# Fitting a minibinder to the helices of a WXG100 protein

The surface this binder covers is a long, mostly hydrophobic strip of helices, with a loop tryptophan at one end and charged side chains at the other. It belongs to a WXG100 family type VII secretion target from Sutcliffiella.

Target sequence: MGTVSYARNQVSEIVSNRSSLTRVIDQLNSFKTTLNSGWQAKEIDYVNIAIDNINKEITRITNELESIENAIMTAAYEIEREEREARERAEREARERAEREKAANK

Starting binder: SVRERRRRIYEAAYELLEKLAALVEAVAERTGDEEAAKLVDKIYELLDDIDEILEAMDDGDPDEGTAREFFSKLARVLRLVAEILRDDQ

Computed backbone of the complex, before any changes:
Amino acid sequence: MGTVSYARNQVSEIVSNRSSLTRVIDQLNSFKTTLNSGWQAKEIDYVNIAIDNINKEITRITNELESIENAIMTAAYEIEREEREARERAEREARERAEREKAANK
Amino acid sequence: SVRERRRRIYEAAYELLEKLAALVEAVAERTGDEEAAKLVDKIYELLDDIDEILEAMDDGDPDEGTAREFFSKLARVLRLVAEILRDDQ
Repeated sequence: MGTVSYARNQVSEIVSNRSSLTRVIDQLNSFKTTLNSGWQAKEIDYVNIAIDNINKEITRITNELESIENAIMTAAYEIEREEREARERAEREARERAEREKAANK
Repeated sequence: SVRERRRRIYEAAYELLEKLAALVEAVAERTGDEEAAKLVDKIYELLDDIDEILEAMDDGDPDEGTAREFFSKLARVLRLVAEILRDDQ
């Protein structure tokens, strides 16, 4: 498995986790809507504030995960590019050496 | 009905809390954060209290005091979840 393919697998797992966190946010917001349509009391205000705080923290975590996904892919592409360029230089040098050897044996 | 709607709210809240508890428990385990693990233990204690309140509601309609206790404990669990997530930096 190449470097980019391995990185895509890691990123895919992180994306799955982000999706799960997004679903938690959706469930929290749905619950908040249902709760506020059914009750009015001081205690409900505290629940709403706590839900809002959880949503903020989950959003922060999701943003951090997305940044990590991008960094992983960027690093993987750079590594494969450098490996390809190194291989191409080695192949070019090998061909040039072979040509010099042919010319010397003539 | 209002009663059925309120019952679904209580049940939905508990299911949501279980999902949140599982989330922050996984965070505490992955990070090895001992303080987070203590907060997770407290969350599960509060969930046990909430489950007992829900059993009482299944035996009849809750009075205002019981409903207030439920939402007070719900808010406490949510605050602990937020605290664990905040410390996951």

The 89-residue binder meets the strip with helices 1 and 3. Mutations are always in the binder, and each mutant is compared with the parent sequence, the best design up to that point. All structures and effects here come from a computer model's assessment of the interface, not from measurement.

## 1. Positions 75, 82 and 86

With Ala75 to Asp, Ala82 to Phe and Arg86 to Lys, predicted affinity falls sharply, and no reliable complex emerges. In the parent, these helix 3 residues touch target Tyr46 and Val47, Asn53 and Ile54, and Glu57, respectively. A charge beside hydrophobic groups or a ring in an alanine's space could be responsible.

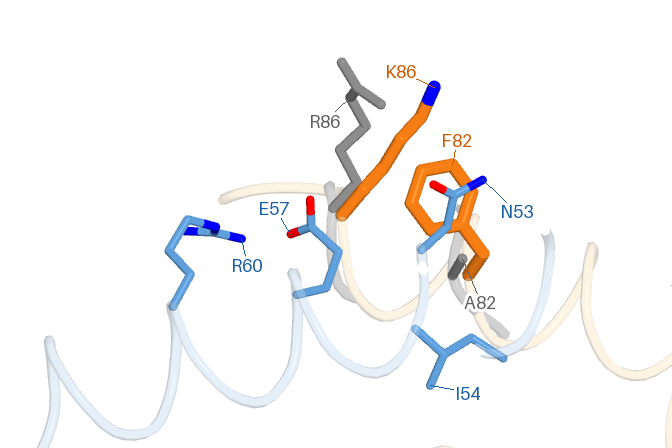
Ala82 to Phe and Arg86 to Lys near Asn53, Ile54, Glu57 and Arg60, with old side chains gray, new ones orange and target residues blue. Here and below, any dashes link polar atoms that lie close in one sampled model; the description keeps to bonds found in a majority of the models.

## 2. Positions 16, 23 and 74

Leu16 to Lys, Leu23 to Val and Leu74 to Trp together score far below the parent, leaving the binder's placement uncertain. Leu16 and Leu74 both rest against target Phe31, while Leu23 reaches target Leu21. Adding charge and bulk around that phenylalanine plausibly disrupts the packing.

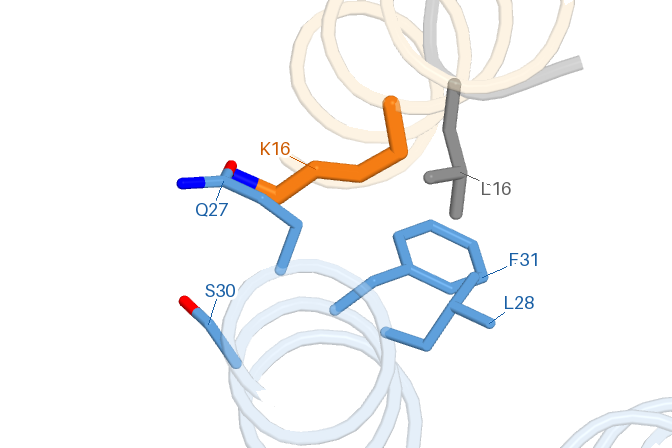
Leu16 to Lys beside target Gln27, Leu28 and Phe31.

## 3. Positions 9, 16 and 20

Combining Ile9 to Thr, Leu16 to Ala and Leu20 to Lys makes predicted binding much weaker, with no dependable structure. Ile9 normally meets target Thr34, Leu35 and Trp39, Leu16 covers target Leu28 and Phe31, and Leu20 grazes the strip. All three mutations make helix 1 less hydrophobic, a likely explanation.

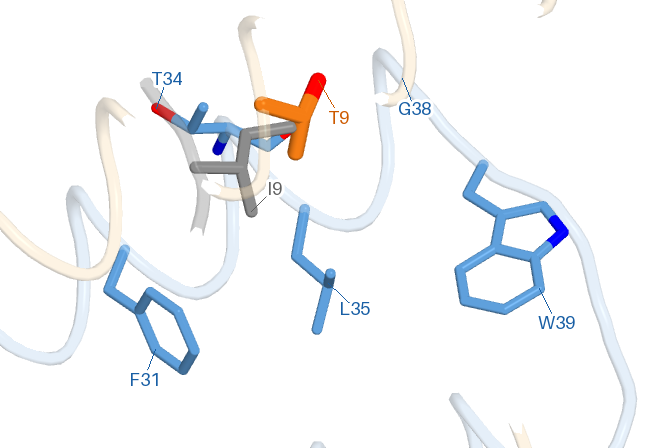
Ile9 to Thr among target Phe31, Thr34, Leu35 and Trp39.

## 4. Position 68

Arg68 to Lys leaves predicted affinity about level, so the parent stays. Lysine still lies against target Glu43 but loses arginine's salt bridge, suggesting that this ion pair contributes little.

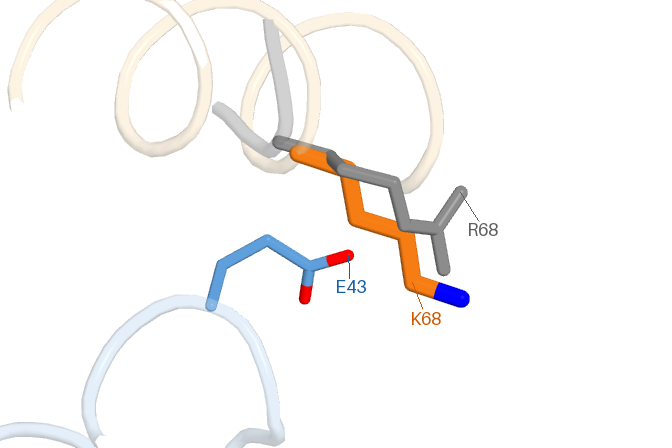
Arg68 to Lys next to target Glu43.

## 5. Positions 27, 71 and 89

Val27 to Ile, Phe71 to Met and Gln89 to Arg score about even with the parent and are not kept. Methionine retains target Leu35, Trp39 and Glu43 but loses Ile44. Position 89 leaves target Arg60, binder Leu85 leaves target Ile61, and position 27 has no stable contact either way.

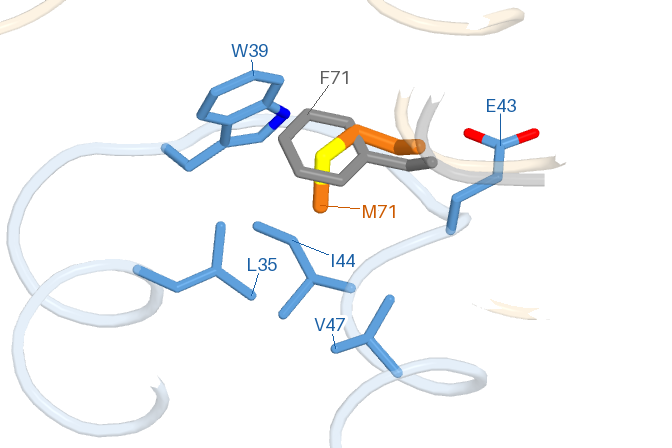
Phe71 to Met near target Leu35, Trp39, Glu43 and Ile44.

## 6. Positions 6, 20, 68 and 78

For Arg6 to Gly, Leu20 to Val, Arg68 to Asn and Leu78 to Phe, predicted affinity falls steeply, and the model cannot place the binder with confidence. Glycine removes the side chain that lies on target Trp39, and phenylalanine may crowd Leu78's spot against target Ala50 and Ile54. The four effects cannot be separated.

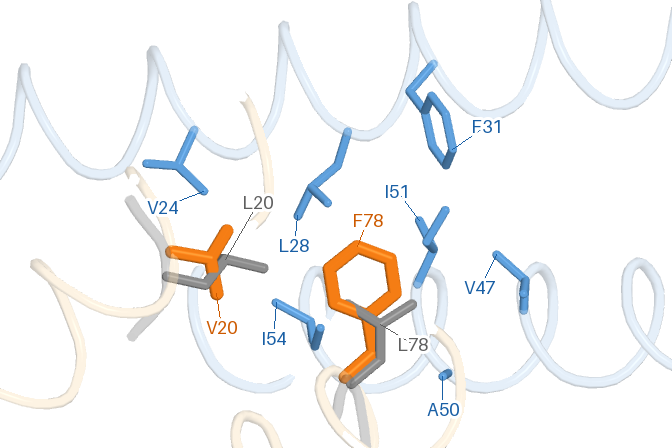
Leu78 to Phe and Leu20 to Val near target Val24, Leu28, Ala50 and Ile54.

## 7. Position 89

Gln89 to Arg alone makes predicted binding stronger, and this mutant becomes the parent. Glutamine, at the binder's tail, touches target Arg60, whereas arginine has no consistent partner here. The contacts do not explain the gain.

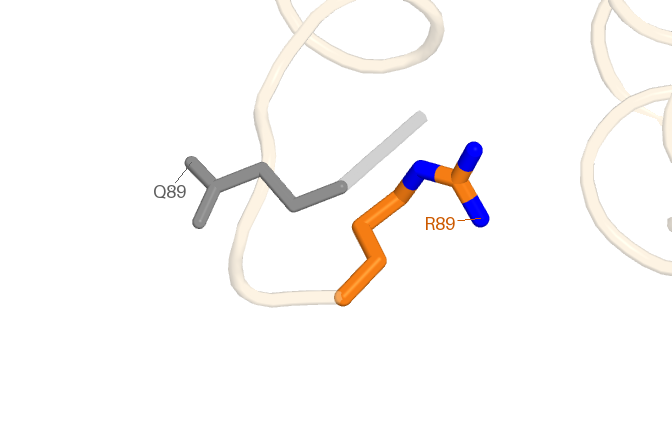
Gln89 to Arg, with the old binder laid onto the new pose and no target residue close enough to draw.

## 8. Position 82

Ala82 to Leu scores below the new parent. Leucine touches the same target residues, Asn53 and Ile54, but other contacts shift. Binder Arg89 gains a salt bridge to target Glu57, while binder Ile9, Ala75 and Leu85 lose target Trp39, Tyr46 and Ile61, respectively. The extra bulk may nudge the binder out of position.

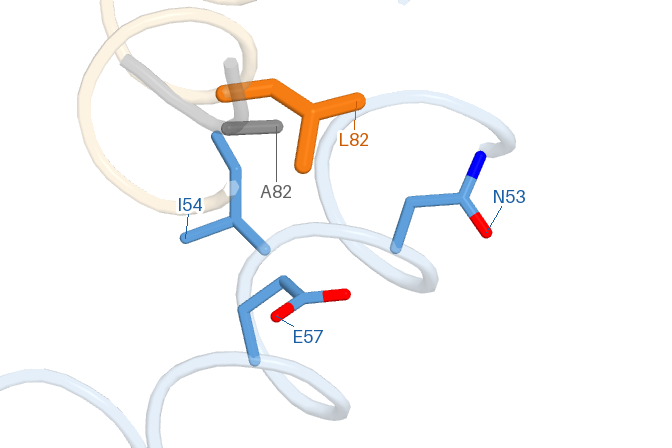
Ala82 to Leu beside target Asn53, Ile54 and Glu57.

## 9. Position 75

After Ala75 to Leu, predicted affinity is essentially unchanged, and alanine stays. Leucine keeps target Tyr46 but loses Val47. Binder Leu16 and Leu20 gain contacts while Leu74 and Ala82 lose some, which looks like an even trade.

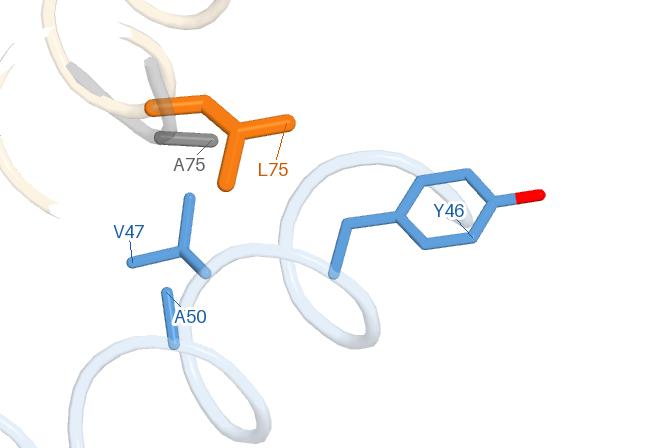
Ala75 to Leu near target Tyr46, Val47 and Ala50.

## 10. Positions 35, 71 and 82

With Glu35 to Lys, Phe71 to Met and Ala82 to Leu, predicted affinity rises, and all three carry forward. Met71 keeps phenylalanine's contacts and adds target Val47, Leu82 adds target Glu57, and Lys35 on helix 2 has no steady partner. Since Leu82 alone scores lower, its effect seems to depend on its company. Flexible methionine may help accommodate it, though the charge reversal could also matter.

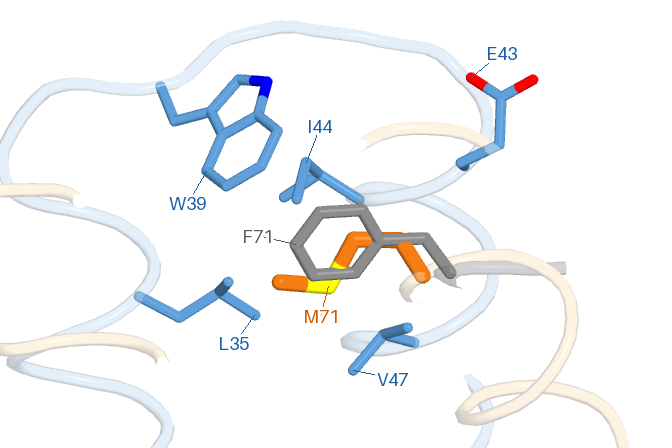
Phe71 to Met among target Leu35, Trp39, Ile44 and Val47.

## 11. Positions 13, 68, 78 and 79

Predicted binding is far weaker with Ala13 to Val, Arg68 to Lys, Leu78 to Phe and Arg79 to Lys, and no trustworthy complex results. Ala13 sits against target Phe31, and Leu78 fits among target Val47, Ala50, Ile51 and Ile54. Enlarging these two seems a likelier cause than the swaps that preserve charge.

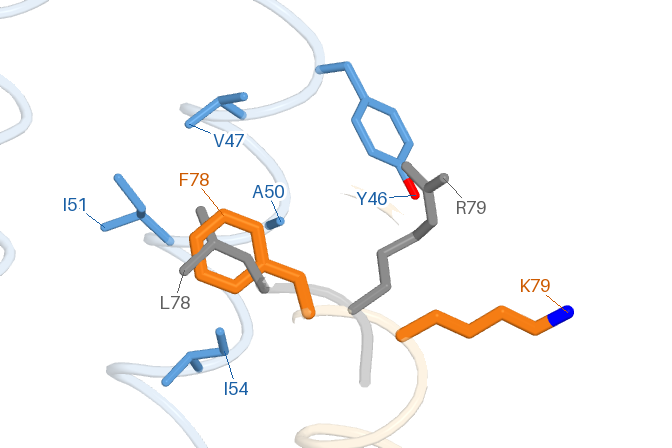
Leu78 to Phe and Arg79 to Lys near target Tyr46, Ala50, Ile51 and Ile54.

## 12. Positions 9, 51 and 67

Ile9 to Val, Asp51 to Glu and Ala67 to Lys score far below the parent. Valine holds only target Thr34, giving up Leu35 and Trp39. Binder positions 6 and 67 also lose target Trp39, while position 51 remains without a stable contact. Loosening around the tryptophan probably accounts for the drop.

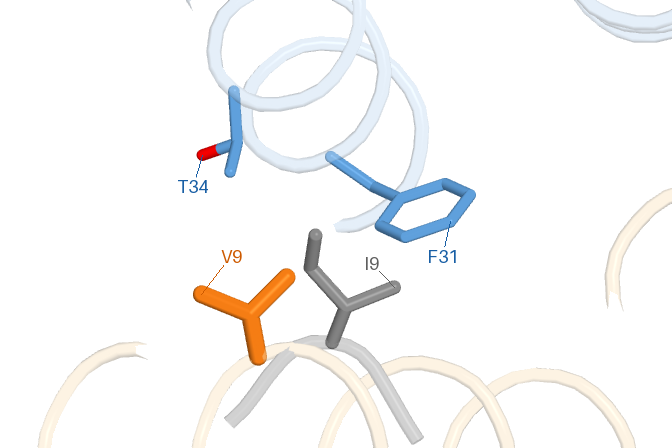
Ile9 to Val near target Phe31 and Thr34, with the old binder laid onto the new pose.

## 13. Positions 9, 19, 27 and 87

Ile9 to Val, Lys19 to Thr, Val27 to Ile and Asp87 to Arg make predicted binding stronger, giving a new parent. Here valine keeps target Thr34, Leu35 and Trp39 and adds Phe31, so it is unlikely to explain the previous drop by itself. Where Lys19 only leans on target Gln27, threonine hydrogen-bonds to it and touches target Val24. Positions 27 and 87 make no lasting contact, and no single mutation can take the credit.

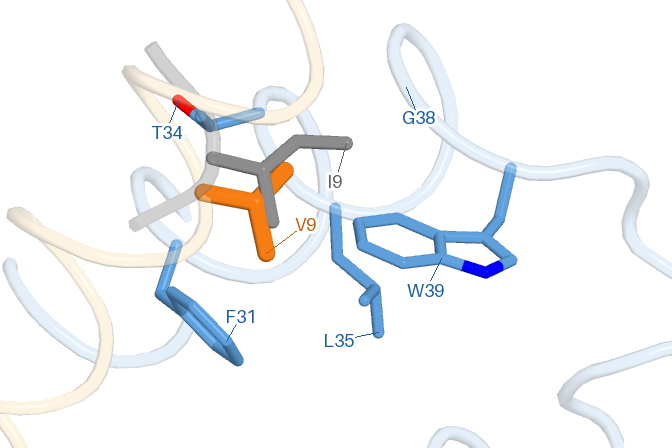
Ile9 to Val among target Phe31, Thr34, Leu35 and Trp39.

## 14. Position 6

Arg6 to Ile brings a large fall in predicted affinity. Isoleucine still touches target Trp39, but binder Val9 loses target Phe31. Arginine's long, positively charged side chain may suit the aromatic ring better than a short, branched one.

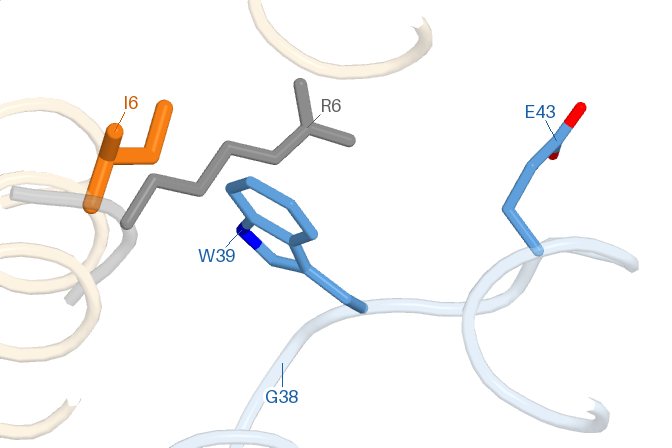
Arg6 to Ile near target Gly38, Trp39 and Glu43.

## 15. Positions 11, 38 and 67

Glu11 to Val, Lys38 to Glu and Ala67 to Lys together score below the parent. None of the new side chains holds a target contact, yet binder Arg6 loses target Trp39, and binder Val9 loses target Phe31 and Leu35. The echo of mutant 12 suggests that Lys67 disturbs this corner.

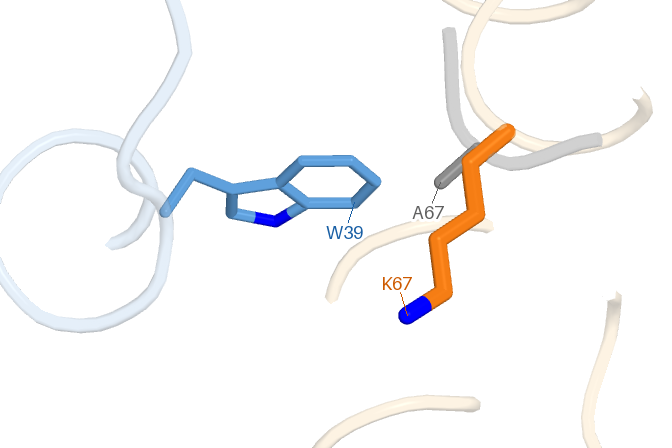
Ala67 to Lys near target Trp39.

## 16. Positions 6, 10 and 79

With Arg6 to Ser, Tyr10 to Lys and Arg79 to Ala, predicted binding is weaker. Serine hydrogen-bonds to target Trp39, lysine touches it as tyrosine did, and position 79 loses its glancing contact with target Tyr46. Binder Met57 and Pro62 also reach the tryptophan, but Val9 and Ala13 both lose target Phe31, which may outweigh those gains.

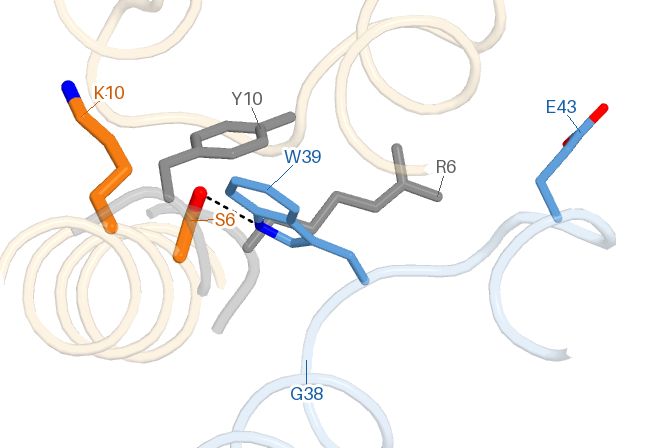
Arg6 to Ser and Tyr10 to Lys near target Gly38, Trp39 and Glu43.

## What this target wants

Mutant 13 is the best design overall. It carries the mutations from mutants 7, 10 and 13, scores far above the start and has a confidently modelled interface.

Final binder: SVRERRRRVYEAAYELLETLAALVEAIAERTGDEKAAKLVDKIYELLDDIDEILEAMDDGDPDEGTAREFMSKLARVLRLVLEILRRDR

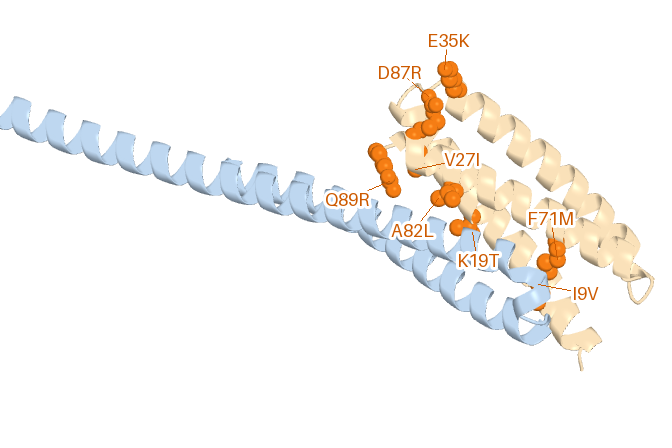
The final complex, with the target pale blue, the binder pale orange and side chains that differ from the start as orange spheres.

The predictions favor keeping target Trp39 and Phe31 covered together. Binder Arg6, Val9, Tyr10 and Met71 surround the tryptophan, and every mutant replacing Arg6 scores lower. Small or aliphatic side chains at binder positions 9, 12, 13, 16 and 74 enclose the phenylalanine.

Farther along, the favored design sets Leu20, Leu78, Val81 and Leu82 against target Ile54, although Leu82 appears beneficial only in combination. Polar groups suit the edges: binder Thr19 hydrogen-bonds to target Gln27, and in the final model binder Arg86 and Arg89 form salt bridges with target Glu57.

The predictions disfavor new charges at binder positions 16, 20 and 75, aromatic rings at 74, 78 and 82, and lysine at 67. Each appears only alongside other mutations, so these are cautions rather than isolated effects.